The starting design was an 83-residue minibinder against a RES domain-containing protein from Betaproteobacteria. Its first strand paired with a target strand, while its helices covered an aromatic patch nearby.

Target: MAILLAQGLGSTFFDGRWHTRTGRQIVYTSSSRALCQLEKRVHTGGLAVKDQILMRLDLPADAVLLDVNDLGLEPNWASDIALTRSLGDEWLQRGASLGLWVPSFVEPLEHNLLLNPMHPHFARIGLSVERSPFEFDARLL

Starting binder: MKKKIKIYIMVFQFETPSGGYVPDDYGQPMARYELLSPAKKEKVKEYIDELMEIAQSDEADSEEARERRNRLSDKLYELLGLN

Computed backbone of the complex, before any changes:
């Protein structure tokens, strides 16, 4: 597995919607390039960020993936970050799967995939650069 | 027949004093980093470098490592104004 993502090390420094900074690593990915860009645009809060790289991850064909809806997600999840963080933290602690499908807060009918870098199959993920450097269309800024 | 799943992530290329690691990209922290003075930018890189060392050690799950990580993360939050 290429180490360009630092295997989710940033998640040990900062809380996210689906995890707290407890020392366990997590990687946030998106199901599409457009969602990935939208997520990034929202999370930067309108601030300029340099030296971005858009990457593609190819999961192994036998990847084990769970769905957070099967773990107790509630209809009001978008307003309950303590719930979403607890679900993500518990999933990480149990080591139950390589990935966990979660709804996107930005576009709830689409999905992000959380990855557990400590899962044995994480090293089998194919990593490639799709665009470097990546820059947003100026009309989005 | 199983299909391979393709997913996407946007990251920053971010070099620390100990080498060319590329940390996970959390947009707001890195956007705030860009606004820092050169001296504060170097401090952020040093803290990230230490956090990466802790996370990759054989003892990353120890109580001592957790406490050190928490102290470094708190310093990062303060430097980046993420309180």
């Amino acid at each position: 597995m290429a180490i360009l993502l630092a295997q989710g090390l940033g998640s040990t420094f900062f809380d996210g919607r689906w995890h707290t900074r407890t020392g366990r690593q997590i990687v946030y990915t998106s199901s599409s390039r457009a969602l990935c860009q939208l997520e990034k645009r929202v999370h930067t809060g309108g601030l300029a960020v340099k030296d971005q790289i858009l990457m593609r991850l190819d999961l192994p064909a036998d990847a084990v993936l769970l769905d957070v809806n099967d773990l107790g997600l509630e209809p009001n999840w978008a307003s309950d970050i303590a719930l979403t963080r607890s679900l993500g933290d518990e999933w990480l602690q149990r080591g139950a799967s390589l990935g966990l499908w979660v709804p996107s807060f930005v576009e709830p009918l689409e999905h992000n995939l959380l990855l557990n870098p400590m899962h044995p199959h994480f090293a089998r993920i194919g990593l490639s650069v799709e665009r470097s450097p990546f820059e947003f269309d100026a009309r989005l800024l | 027949m199983k299909k391979k799943i393709k997913i996407y992530i946007m990251v920053f290329q971010f070099e620390t004093p100990s080498g060319g690691y590329v940390p996970d990209d959390y947009g707001q922290p890195m956007a705030r980093y860009e606004l820092l003075s050169p001296a504060k930018k170097e401090k952020v890189k040093e803290y990230i470098d230490e956090l990466m060392e802790i996370a990759q050690s054989d003892e990353a799950d120890s109580e001592e490592a957790r406490e050190r990580r928490n102290r470094l993360s708190d310093k990062l939050y303060e430097l980046l104004g993420l309180n």

The pairing ran along target Ile53 to Leu57, and the patch centred on target Phe13 and Phe14. All structures and effects on binding here were computed, not measured. Each candidate carried binder mutations and was compared with the parent sequence, the best design up to then.

With Pro23Phe/Ser73Asn, the complex was predicted to be more stable. On the second strand, Pro23 had only grazed the target, whereas Phe23 lay against target Ala6 and Leu9. Asn73, in the third helix, hydrogen-bonded to target Thr12, whose backbone the serine had bonded. Either mutation could have helped, and both were carried forward.

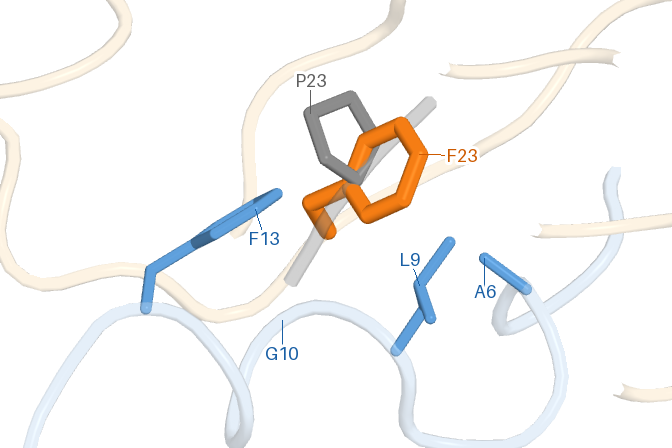
Pro23Phe beside target Ala6, Leu9, Gly10 and Phe13, with the old side chain gray, the new one orange and target residues blue. These views use one predicted model apiece and draw its polar contacts as dashes; a bond that most other predictions lack is treated as absent in the text.

Carrying Phe12His/Arg69Met, the next candidate was a far weaker binder in the model. His12, on the first strand, gained contact with target Val49 and a hydrogen bond to the Lys50 backbone. In the third helix, however, Arg69 had hydrogen-bonded to target Gln25 and the backbone of Arg21, Thr22 and Gly23, which methionine could not do. That loss looked the likelier cause, though the pair could not settle it.

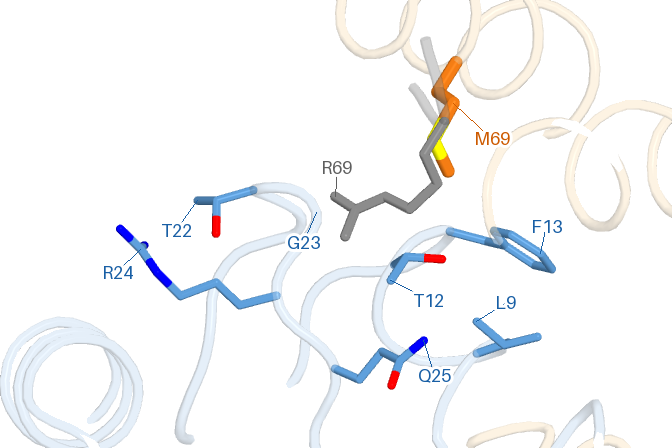
Arg69Met with target Thr12, Phe13 and Thr22 through Gln25.

The complex bearing Gln13Asn was expected to be looser than the parent's. This first-strand residue still touched target Ile53 and added a backbone hydrogen bond to target Asp51. Contacts with target Gln7 and Leu9 disappeared elsewhere, but the local changes did not explain the decline.

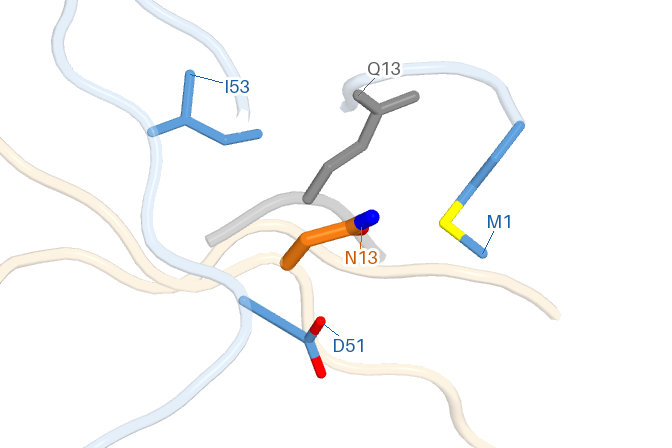
Gln13Asn near target Asp51 and Ile53.

Once the binder acquired Ile7Lys, computed stability fell sharply. Ile7 had nestled among target Thr29, Leu57, Leu59, Leu113 and Leu115. Lysine kept the strand's backbone bond and reached target Trp101, but lost its packing on Thr29, Leu57 and Leu115. Putting a charge in this greasy pocket was probably costly.

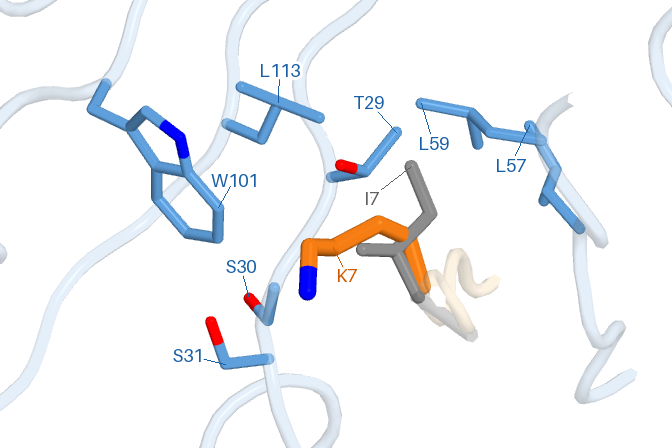
Ile7Lys among target Thr29, Leu57, Leu59, Trp101 and Leu113.

Phe23Asp gave a weaker predicted binder. The ring's contacts with target Ala6 and Leu9 vanished, leaving aspartate just brushing Gly10. A short, charged side chain apparently could not cover this nonpolar surface.

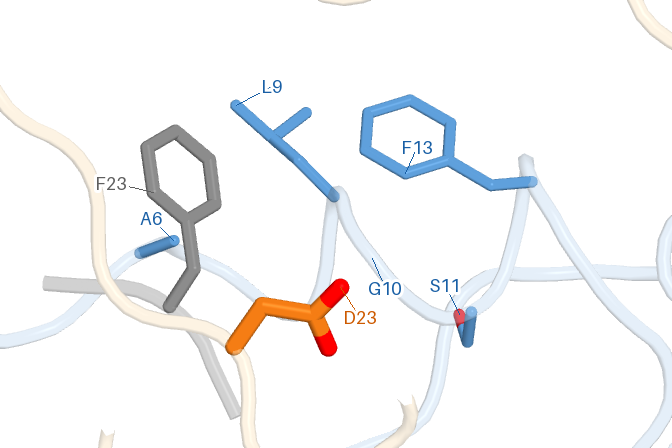
Phe23Asp beside target Ala6, Leu9, Gly10 and Phe13.

With Val11Ile, the modelled complex was looser. Isoleucine preserved this strand position's contacts with target Ile53 and Met55 and added Leu5. Elsewhere, binder Phe23 left target Leu9, and binder Asp61 lost its salt bridge to target Arg24. The extra bulk may have nudged the binder out of its fit.

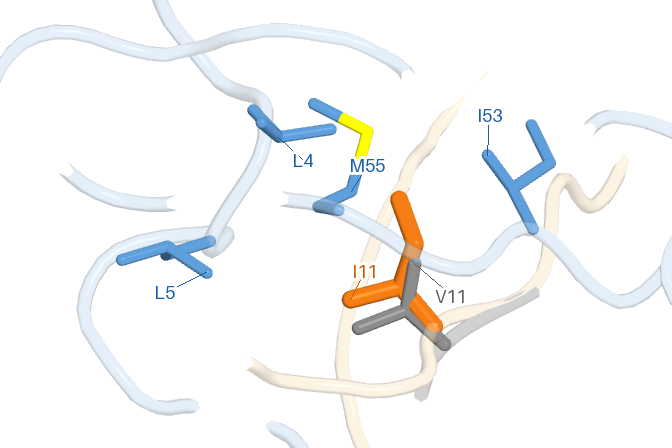
Val11Ile against target Leu5, Ile53 and Met55.

Met30Lys was predicted to stabilize the complex. Met30, in the first helix, had made no lasting contact, while lysine formed a salt bridge with target Asp51. Binder Phe23 and Asp25 also picked up target Phe13. Placing a complementary charge at an idle position plausibly explained the gain, and Lys30 joined the parent sequence.

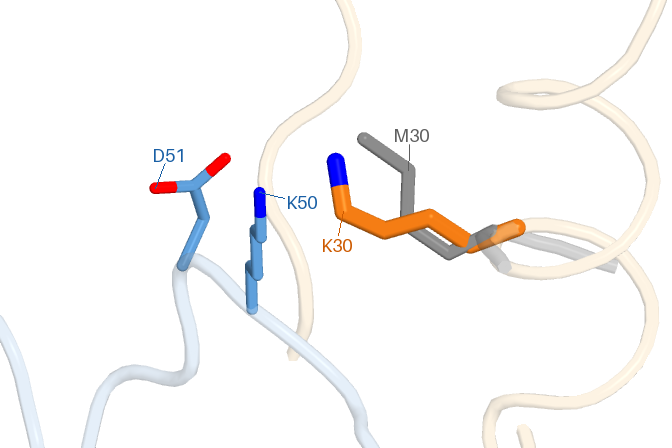
Met30Lys near target Lys50 and Asp51.

Carrying Tyr26Gln, the binder was expected to bind more weakly. The loop tyrosine had rested on target Phe14 and His43, but glutamine found no stable partner, and binder Phe23 came off target Ala6 and Leu9. The ring probably helped seat this whole region.

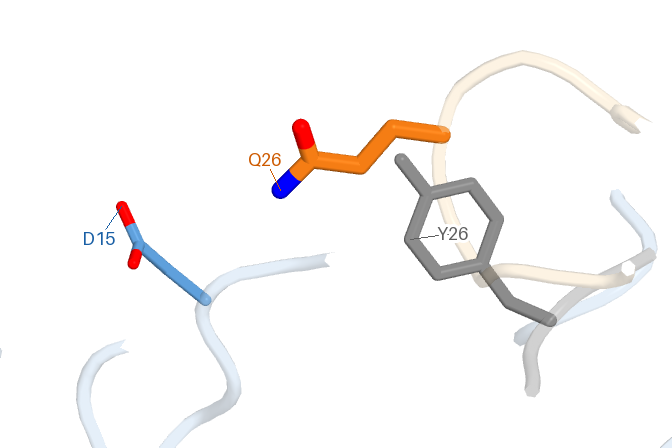
Tyr26Gln with target Asp15, the old binder overlaid on the new pose.

The complex with Phe12Gln came out looser in the prediction. Phenylalanine had packed against target Lys40, Val49 and Gln52. Glutamine kept Val49 and hydrogen-bonded to Lys40, but that bond seemingly did not repay the loss of the ring's broad surface.

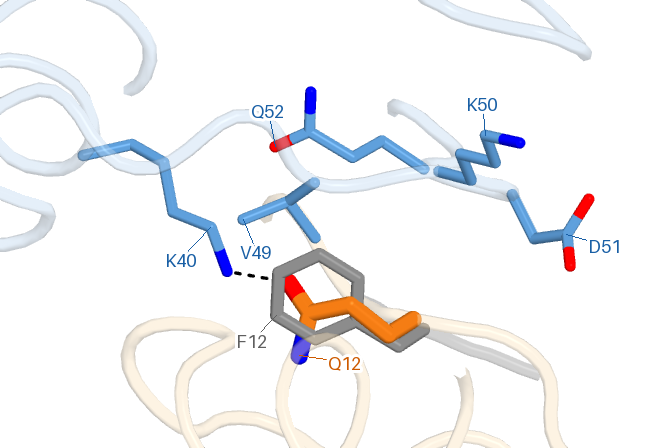
Phe12Gln with target Lys40 and Val49 through Gln52.

With Gln56Leu, the complex was computed to be more stable. Both side chains touched target Ile3 from the second helix, and binder Met10 gained contact with target Cys36. Leucine was presumably the better partner for a nonpolar isoleucine, and it was kept in the parent sequence.

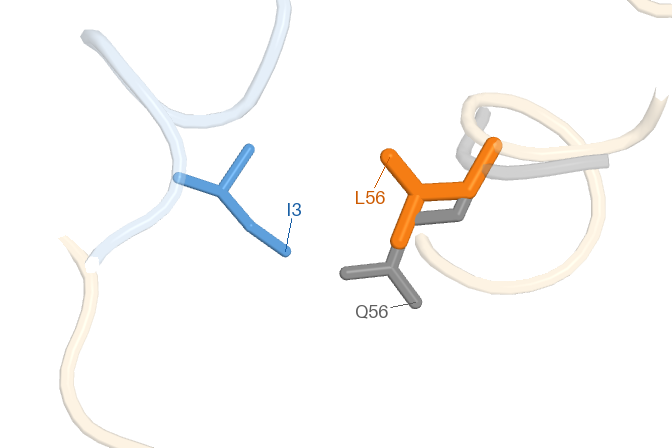
Gln56Leu beside target Ile3.

Ile9Arg made a much weaker predicted binder. Ile9 had pointed from the first strand toward target Leu5, Thr29 and Leu57. Arginine lost Leu5 but added hydrogen bonds to target Gln7 and the Tyr28 backbone. These likely could not offset lodging a long, charged group in a mostly hydrophobic site.

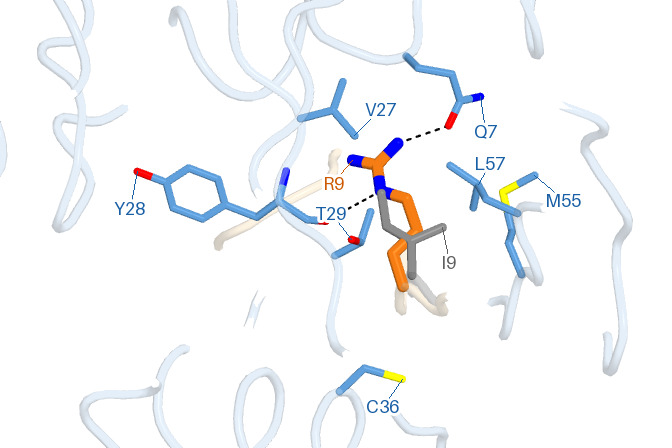
Ile9Arg among target Gln7, Tyr28, Thr29 and Leu57.

The complex bearing Arg69Met alone was modelled as far looser. The hydrogen bonds to the target's Arg21 to Gln25 loop were gone, and methionine held no consistent contact. This mutation could therefore have accounted for the earlier double mutant's decline, leaving the effect of Phe12His unknown.

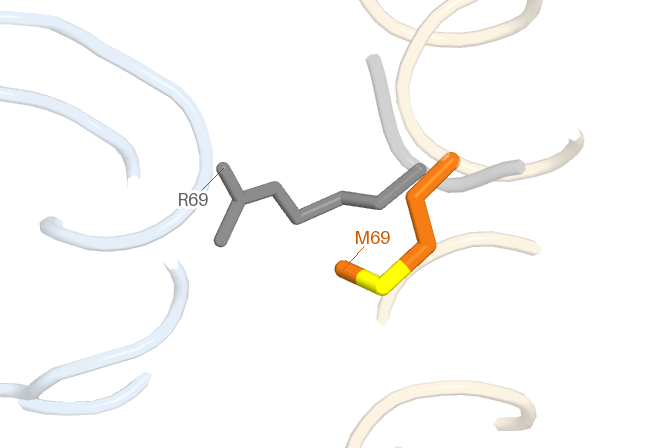
Arg69Met with the old binder overlaid on the new pose and no target residue near enough to draw.

With Met10Leu, predicted stability was about the same as before. Leucine retained the strand's contacts with target Cys36, Gln37, Lys40, Phe134 and Phe136, trading Gln52 for Leu54. The pocket seemed to accept either hydrophobic side chain, and the parent kept methionine.

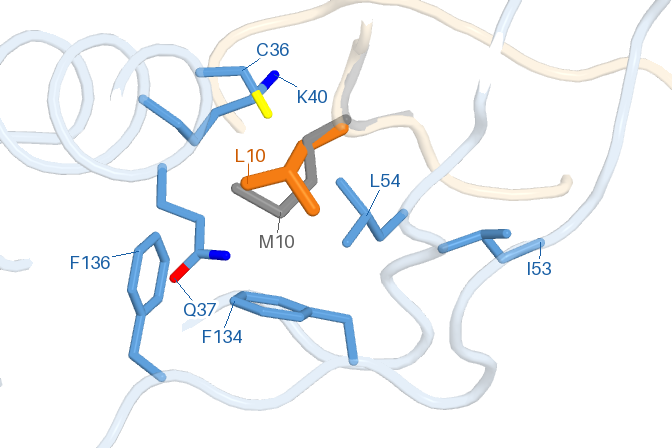
Met10Leu among target Cys36, Gln37, Lys40, Leu54, Phe134 and Phe136.

Carrying Asp24Ser/Ala55Met, the binder was expected to be far weaker. The loop's Asp24 had lightly touched many target residues, including Lys40, and serine touched fewer. In the second helix, Met55 reached beyond target Gln7 to Leu9 and Gln25, while binder Arg69 lost target Thr12. Either the missing charge or crowding by methionine could have been responsible.

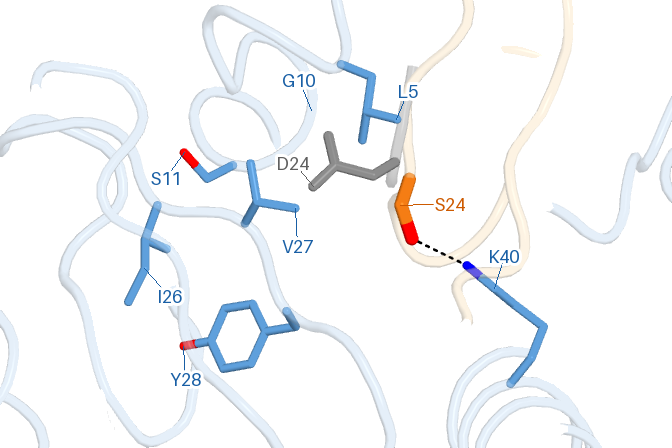
Asp24Ser near target Gly10, Ser11, Tyr28 and Lys40.

Arg69Trp gave a much looser computed complex. Tryptophan lay on target Thr12 and Phe13 but made none of arginine's hydrogen bonds. As with methionine, nonpolar bulk apparently could not replace a guanidinium group able to donate several bonds to the target loop.

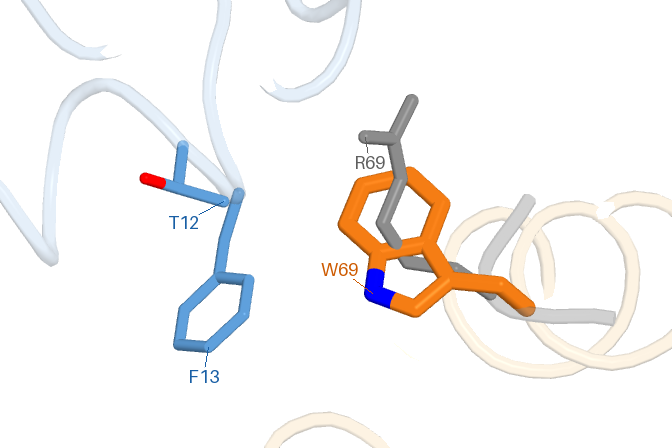
Arg69Trp with target Thr12 and Phe13, the old binder overlaid on the new pose.

With Tyr8Lys, predicted stability dropped steeply. Tyr8 had spread from the first strand across target Ser31, Ser32, Arg33, Cys36 and Arg56, with a backbone bond to Ser30. The mutant could not be placed reliably, so its contacts were unknown. Losing the ring and bringing a positive charge near two arginines were both plausible causes.

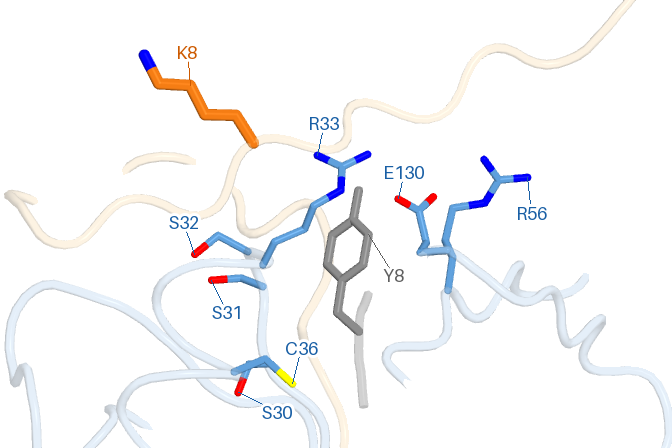
Tyr8Lys near target Ser30 through Arg33, Cys36 and Arg56, the variant overlaid on the earlier design's pose.

The best design overall carried Pro23Phe/Met30Lys/Gln56Leu/Ser73Asn. It was predicted to bind far better than the start, with a confidently modelled interface.

Final binder: MKKKIKIYIMVFQFETPSGGYVFDDYGQPKARYELLSPAKKEKVKEYIDELMEIALSDEADSEEARERRNRLNDKLYELLGLN

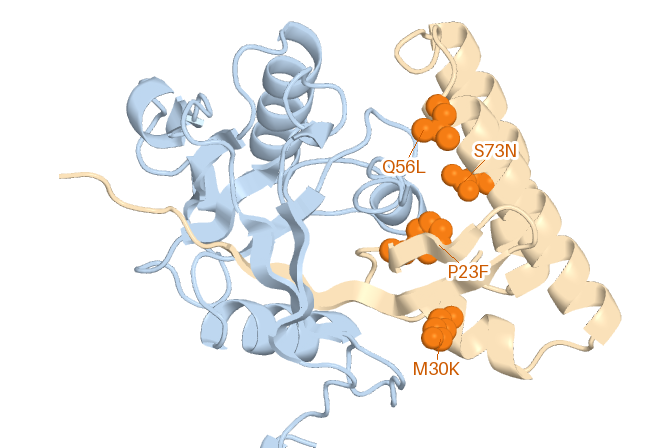
The final complex, with the target pale blue, the binder pale orange and side chains that differ from the start as orange spheres.

For this target, the predictions favored a paired binder strand with largely nonpolar side chains: isoleucine at 7 and 9, methionine or leucine at 10, valine at 11, and the aromatic rings of Tyr8 and Phe12. Around that strand, they favored Phe23 over target Ala6 and Leu9, Tyr26 against target Phe14 and His43, and Leu56 on target Ile3. Charge was favored where it had a specific partner, with Arg69 bonding to the target's Arg21 to Gln25 loop and Lys30 facing target Asp51. Asn73 was retained but never tested alone.

The changes to avoid, by the same predictions, were positive charges at binder positions 7 to 9, nonpolar replacements for Arg69, polar substitutes for the interface rings, and the Asp24Ser/Ala55Met pair. Even the modest Val11Ile and Gln13Asn lowered predicted binding despite adding local contacts.